The binder covers a mostly helical surface of protein-L-isoaspartate O-methyltransferase from Gammaproteobacteria, where aliphatic side chains and a tyrosine lie among charged residues.

Target sequence: MVETLLEGQLPEKVLEVGTGCGYQTAILSKLVKRVYSIERIEALLAKARERFRALKCRNIRAKYGDGNRGWPEHAPYDGIIVSAAPMGVPAQLLEQLQVNGKLIIPVGRSGEQQLLSIFRTEDGFEEKRLDWVSFVPMIEGVG

Starting binder, 85 residues: SLSIYARAVLALMDIFAKDPEIAPAEAYNTALSFINILKRSKGTKKEFEFLIKRAKKYRNDKKLKKSQRKAFQKVVKALKKRMRQ

In silico complex, binder last:
């Protein structure tokens, strides 16, 4: 997933949907200029923030929120990476993607998820289907 | 001086070494993914040697948990294998 985001032009500003434990977030912070990360589960976010402080990550902004809405206040993003699987690509994430940016997102129900790479052109979006994958479902709202 | 993929391997090793709550299997599988891409992207012998030296440092660091050191030994083996191929 992160490796697909980094192919070609290196993104500078990245949105991560699903902070989780913060491991991927911390790796991203060493590779790109700025990371914005959203977590819907408050206890997970709290633990991830402790990790960021301990690692002295200075280029991460994380919030408690609904990842389906993205983070429009800091959009657009050169890359978006989603670590949970919705049934379809959230429209707000596409809208927040920079021209020439990539969205990496698993889509589908449990057992039937495919990783997508969506590239924004000046005229629209180009979708590439990648490997079959297994991610937790993307749930609306906060928990 | 390091390519982006070598920097990714370095970052994940350094982060894993500082945080024993990260599952060793997850850290190793993530490392293997980037090591494979580094090889495919024509990573240099110097890059592989630098990463091997860091992985050996962590493998030998008695301040780390045994499970972390075992995972770093797997990383050393993976790096050496891809450098030779």

The binder's first helix lies along target Leu10, Tyr23, Ala26, Ile27, Lys30, Leu31 and Leu55. The following loop reaches target Arg51, and the second helix runs from target Tyr23 toward Val2 and Glu3. All structures and changes in binding described here are computed predictions, unconfirmed by measurement. Each trial swaps binder residues in the working design, the best so far, and swaps carry forward only when the result ranks higher.

## Trial 1: S33R and F34W

In the second helix, Ser33 grazes target Glu3, and Phe34 rests against target Val2 and Glu3. The pair ranks higher and enters the working design. Arg33 brushes target Gln24, while Trp34 meets Val2 and Leu6. The larger ring may bury more hydrophobic surface, but either swap could be responsible.

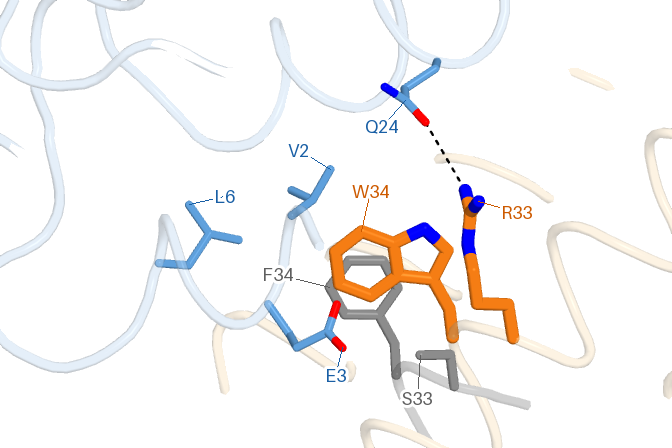
F34W and S33R, with old side chains in gray, new ones in orange, and target Val2, Glu3, Leu6 and Gln24 in blue. These views use one predicted model apiece and draw its polar contacts as dashes; some don't hold up in repeat predictions, and the text doesn't count them.

## Trial 2: A8I and R40K

Ala8 in the first helix sits against target Leu31; Arg40 in the second now has no stable partner. This variant ranks much lower. Ile8 still meets Leu31 and Lys40 stays free, but binder Ile4 loses target Leu10, suggesting that added bulk disturbs the helix's fit.

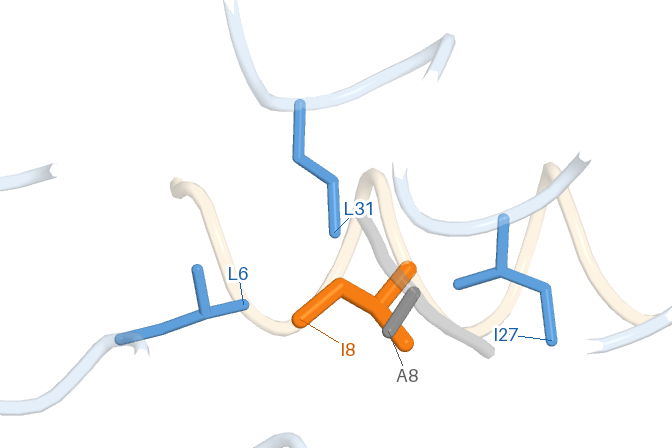
A8I beside target Leu6, Ile27 and Leu31.

## Trial 3: Y5F and A27F

Tyr5 in the first helix skims target Glu3, Leu6 and Glu7, and Ala27 in the second skims target Tyr23. The ranking is essentially unchanged. Phe5 only brushes Glu3 and Glu7, and Phe27 only brushes Tyr23, so neither seems to add useful packing.

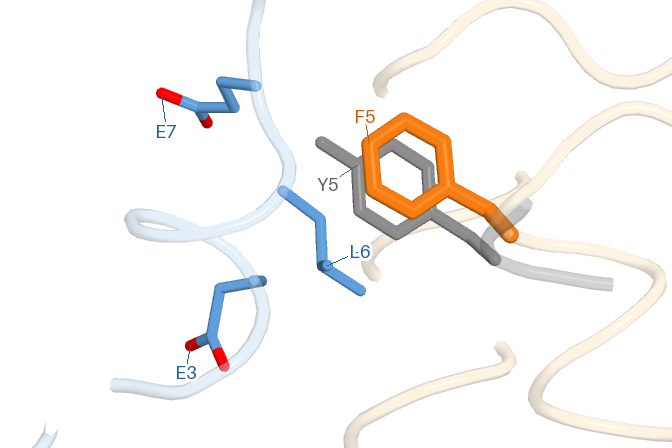
Y5F near target Glu3, Leu6 and Glu7.

## Trial 4: I15P

Ile15, in the first helix, nestles among target Tyr23, Ala26, Ile27 and Leu55. Proline ranks far lower. It keeps only Leu55, and the binder shifts, making some new contacts while its Arg7 loses a hydrogen bond to the target's Lys30 backbone. Lacking an amide hydrogen, proline probably distorts the helix as well as removing packing.

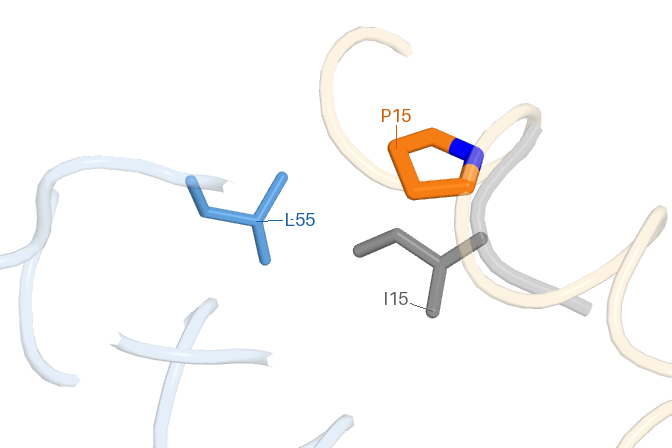
I15P beside target Leu55, with the old binder laid onto the new pose.

## Trial 5: A11Y and W34L

Ala11 in the first helix lies against target Lys30, and Trp34 covers target Val2 and Leu6. Together the swaps rank much lower. Tyr11 reaches Lys30 and Leu31, Leu34 merely grazes Glu3, and binder Arg7 loses its hydrogen bond. Crowding at position 11 and lost packing at 34 are both plausible causes.

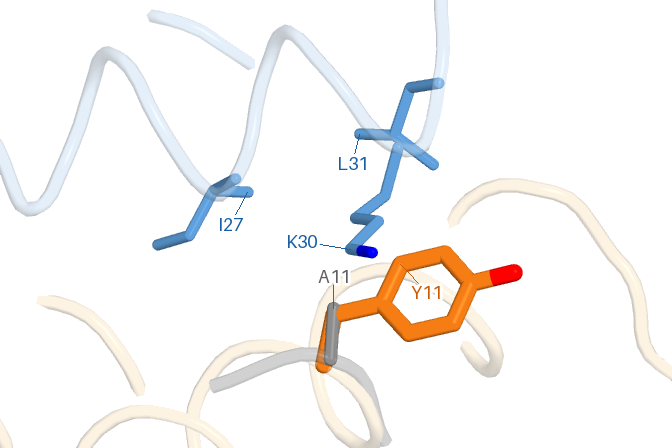
A11Y with target Ile27, Lys30 and Leu31.

## Trial 6: I15V and I22A

Ile15 contacts target Tyr23, Ala26, Ile27 and Leu55, while the loop's Ile22 leans on target Tyr23 and Arg51. The result ranks far lower. Val15 trades Ile27 for Lys30, Ala22 has no lasting contact, and binder Leu12 and Glu26 lose their interactions with Tyr23. The shorter side chains likely leave that tyrosine poorly enclosed.

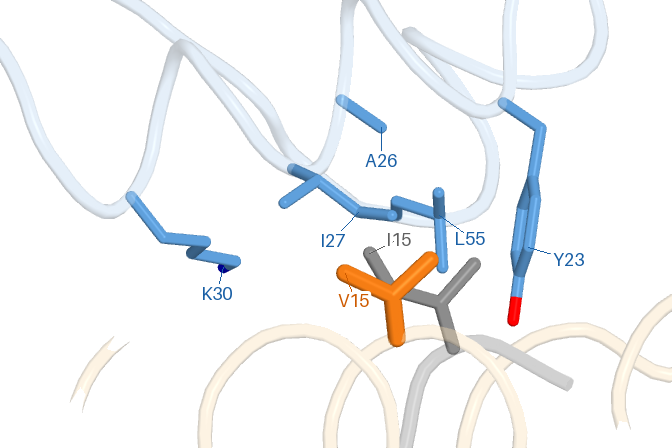
I15V among target Tyr23, Ala26, Ile27, Lys30 and Leu55.

## Trial 7: E21Y and A27T

The loop's Glu21 lightly touches target Arg51, as Ala27 does target Tyr23. This pair ranks lower. Both new residues remain marginal, while binder Arg7 loses its hydrogen bond and binder Lys18 leaves target Leu55. Contacts at the swapped positions do not explain the drop.

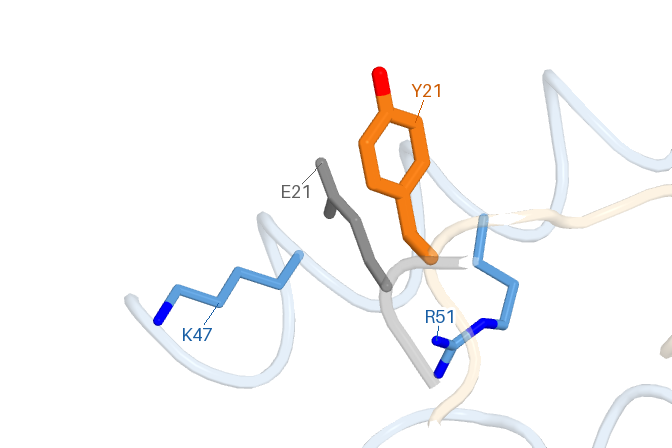
E21Y near target Lys47 and Arg51.

## Trial 8: F16I and K18M

Late in the first helix, Phe16 grazes target Tyr23 and Lys18 rests on target Leu55. The design ranks much lower. Met18 keeps Leu55, but Ile16 loses touch with the target, and the hydrogen bonds from binder Arg7 and Leu12 disappear. One or both original residues may help seat the helix.

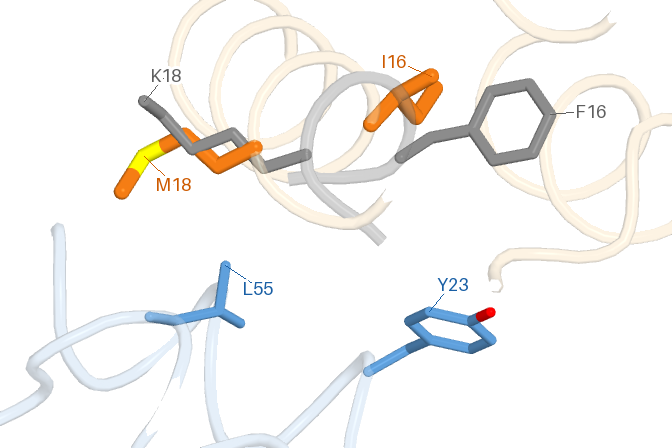
K18M and F16I with target Tyr23 and Leu55.

## Trial 9: D19W

Asp19, in the loop, forms a salt bridge with target Arg51. Tryptophan ranks about the same. It spreads over target Cys21, Gly22, Tyr23, Arg51 and Leu55, and binder Glu21 takes over the salt bridge. Binder Ile15, Ile22 and Glu26 give up some packing, which may cancel the gain.

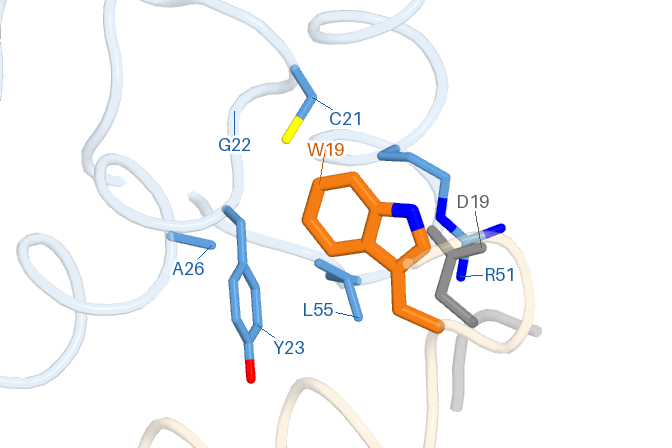
D19W against target Cys21, Gly22, Tyr23, Arg51 and Leu55.

## Trial 10: D19Q and W34Y

Asp19 pairs with target Arg51, and Trp34 lies on target Val2 and Leu6. The ranking hardly moves. Gln19 hydrogen-bonds to Arg51 and also contacts Leu55, while Tyr34 covers Val2 and Glu3. A polar partner for the arginine and an aromatic ring both survive, which may explain the tie.

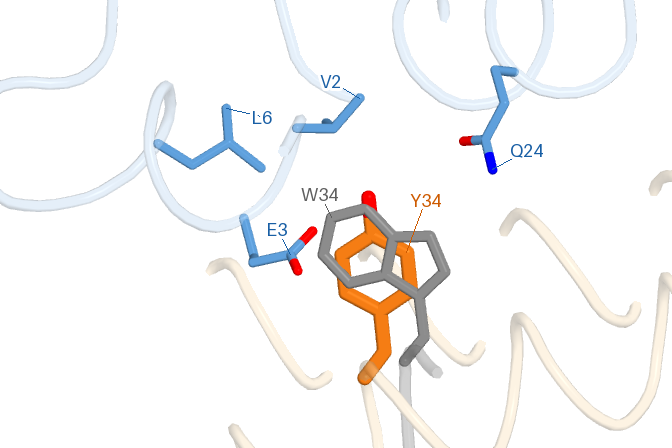
W34Y beside target Val2, Glu3, Leu6 and Gln24.

## Trial 11: E26Y and T30M

Glu26 and Thr30, a turn apart in the second helix, both press against target Tyr23. Their replacements rank lower. Tyr26 and Met30 keep that contact, and binder Ala27 joins them, so the contacts offer no clear reason for the decline.

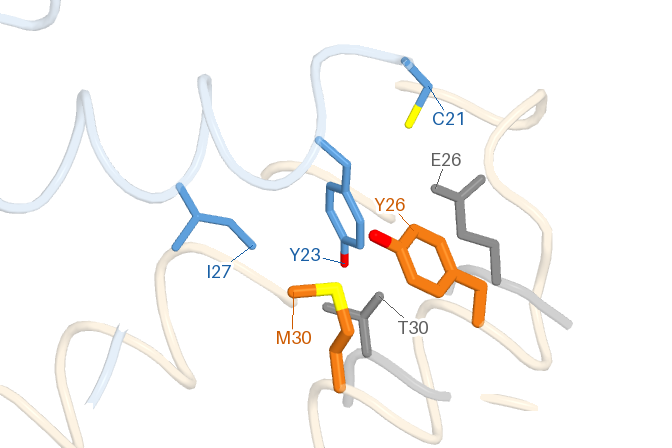
T30M and E26Y around target Cys21, Tyr23 and Ile27.

## Trial 12: L12S

Leu12, midway along the first helix, touches target Ile27 and makes a backbone hydrogen bond to target Tyr23. Serine ranks higher and joins the working design. Both interactions persist, and binder Ala11 now reaches Ile27 too. A smaller side chain may let the helix settle closer.

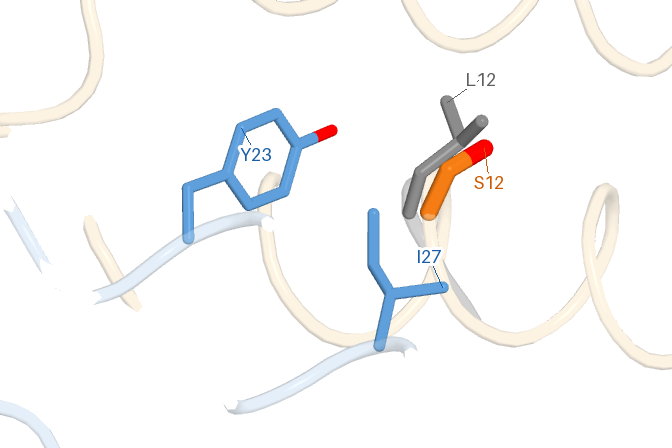
L12S beside target Tyr23 and Ile27.

## Trial 13: A8V and A11V

Ala8 faces target Leu31, and Ala11 now meets target Ile27 and Lys30. With valines, the design ranks lower. Those contacts remain, but binder Ile4 loses Leu31 and binder Arg7 loses its hydrogen bond. Valine is bulkier and less suited to a helix than alanine, and either property could matter.

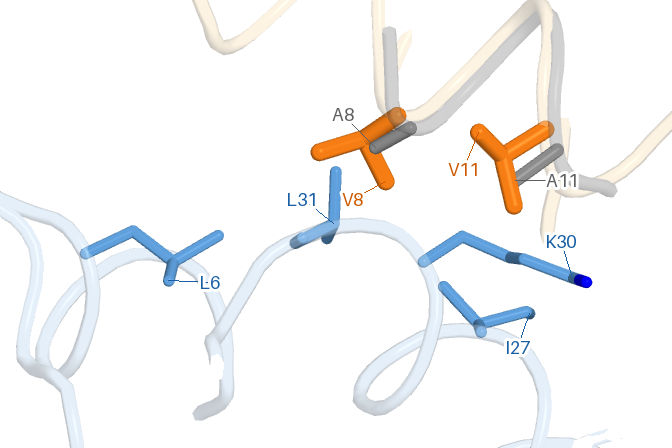
A11V and A8V with target Leu6, Ile27, Lys30 and Leu31.

## Trial 14: Y5H and A11F

Tyr5 now rests on target Glu3, while Ala11 sits against target Ile27 and Lys30. This combination ranks lower. His5 has no stable contact, and Phe11 exchanges Ile27 for Leu31. Position 11 again appears short of room, though the loss at position 5 may contribute.

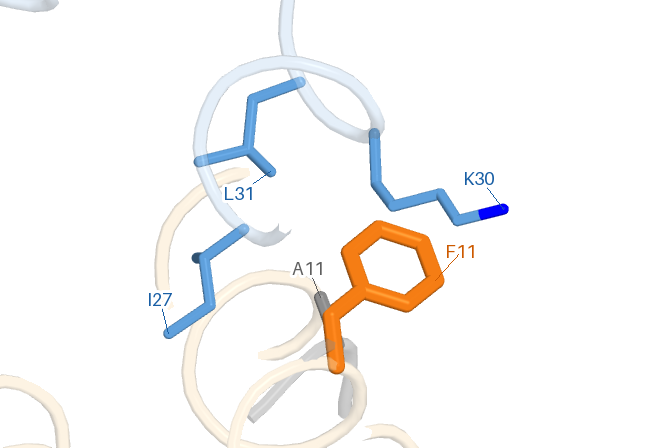
A11F facing target Ile27, Lys30 and Leu31.

## Trial 15: W34F and I37A

In the second helix, Trp34 now covers target Val2, Glu3 and Leu6, and Ile37 also contacts Glu3. The pair ranks higher and is carried forward. The restored Phe34 meets target Val2, Glu3 and Ile27, while Ala37 only skims Glu3. Binder Tyr5 gains packing with target Leu6, and binder Arg33 with Glu3. Less bulk may help these neighbours approach, but neither swap is tested alone.

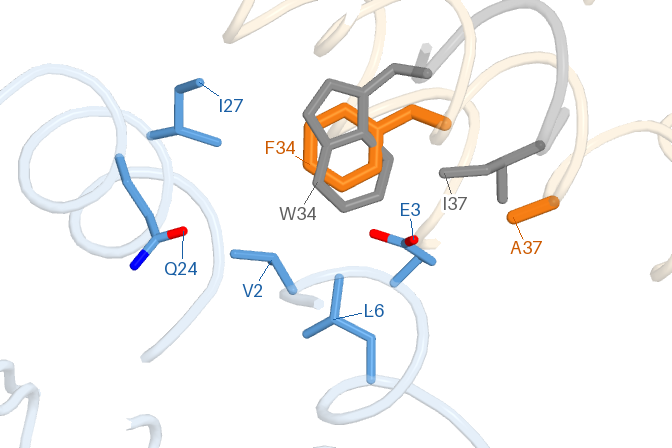
W34F and I37A near target Val2, Glu3, Leu6, Gln24 and Ile27.

## Trial 16: I22Y

The loop's Ile22 lies against target Tyr23 and Arg51. Tyrosine ranks roughly level with it. Tyr22 keeps both partners and adds target Cys21 and Gly22, while binder Glu21 forms a salt bridge with Arg51. Isoleucine may already supply the packing that matters here.

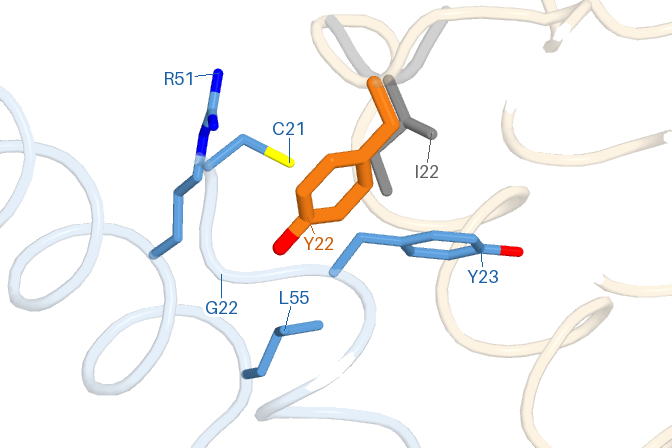
I22Y with target Cys21, Gly22, Tyr23 and Arg51.

## Trial 17: R7Q

Arg7, in the first helix, hydrogen-bonds to the backbone of target Lys30. The swap leaves the ranking about the same. Gln7 loses the bond and just brushes target Leu31. The bond therefore seems dispensable, and its loss alone is unlikely to explain the earlier drops.

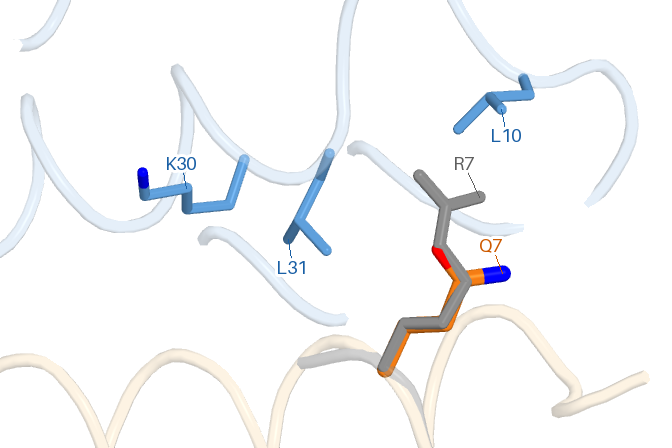
R7Q near target Leu10, Lys30 and Leu31.

## Trial 18: E21G and K42G

Both residues lie in loops, where Glu21 grazes target Arg51 and Lys42 has no lasting target contact. The variant ties with the working design. Gly21 stays marginal and Gly42 free, while binder Arg33 gains a salt bridge with target Glu3. Neither removed side chain appears to contribute much.

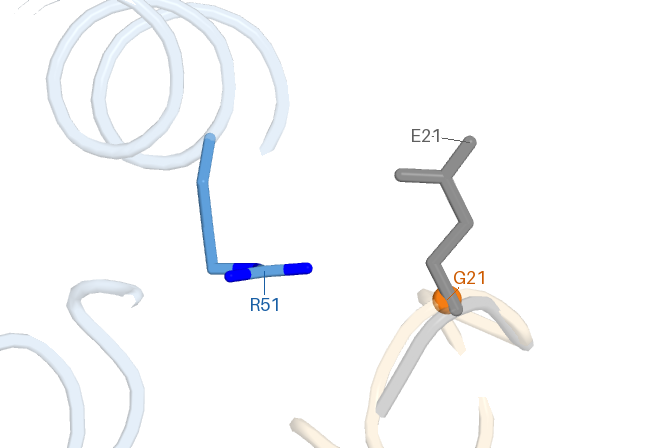
E21G beside target Arg51.

## What the predictions favor

The best design comes from trial 15 and ranks far higher than the start, with a confidently predicted interface. It carries L12S, S33R and I37A, with position 34 back at phenylalanine.

Final sequence: SLSIYARAVLASMDIFAKDPEIAPAEAYNTALRFINALKRSKGTKKEFEFLIKRAKKYRNDKKLKKSQRKAFQKVVKALKKRMRQ

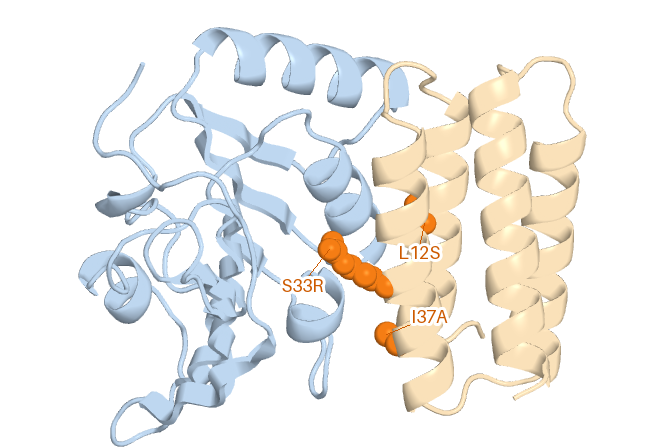
The final complex, with the target pale blue, the binder pale orange and side chains that differ from the start as orange spheres.

The predictions favor a first helix with small side chains facing target Ile27, Lys30 and Leu31: alanine at binder positions 8 and 11, and serine at 12. Larger hydrophobic residues flank them, with binder Ile4 on target Leu6, Leu10 and Leu31, and binder Ile15 on target Tyr23, Ala26 and Ile27.

In the loop, position 22 suits a side chain large enough to cover target Tyr23 and Arg51, either isoleucine or tyrosine. Position 19 is more permissive, meeting Arg51 through charge, hydrogen bonding or packing. In the second helix, the favored arrangement keeps binder Glu26 and Thr30 against target Tyr23 and sets an aromatic ring at 34 over target Val2 and Glu3, alongside binder Arg33 and Ala37.

The clearest thing to avoid is proline at 15. Paired swaps also argue against enlarging 8 or 11, shrinking 15 and 22 together, enlarging 26 and 30 together, or combining F16I with K18M or E21Y with A27T. On this surface, predicted binding appears to depend more on a close fit than on added contacts.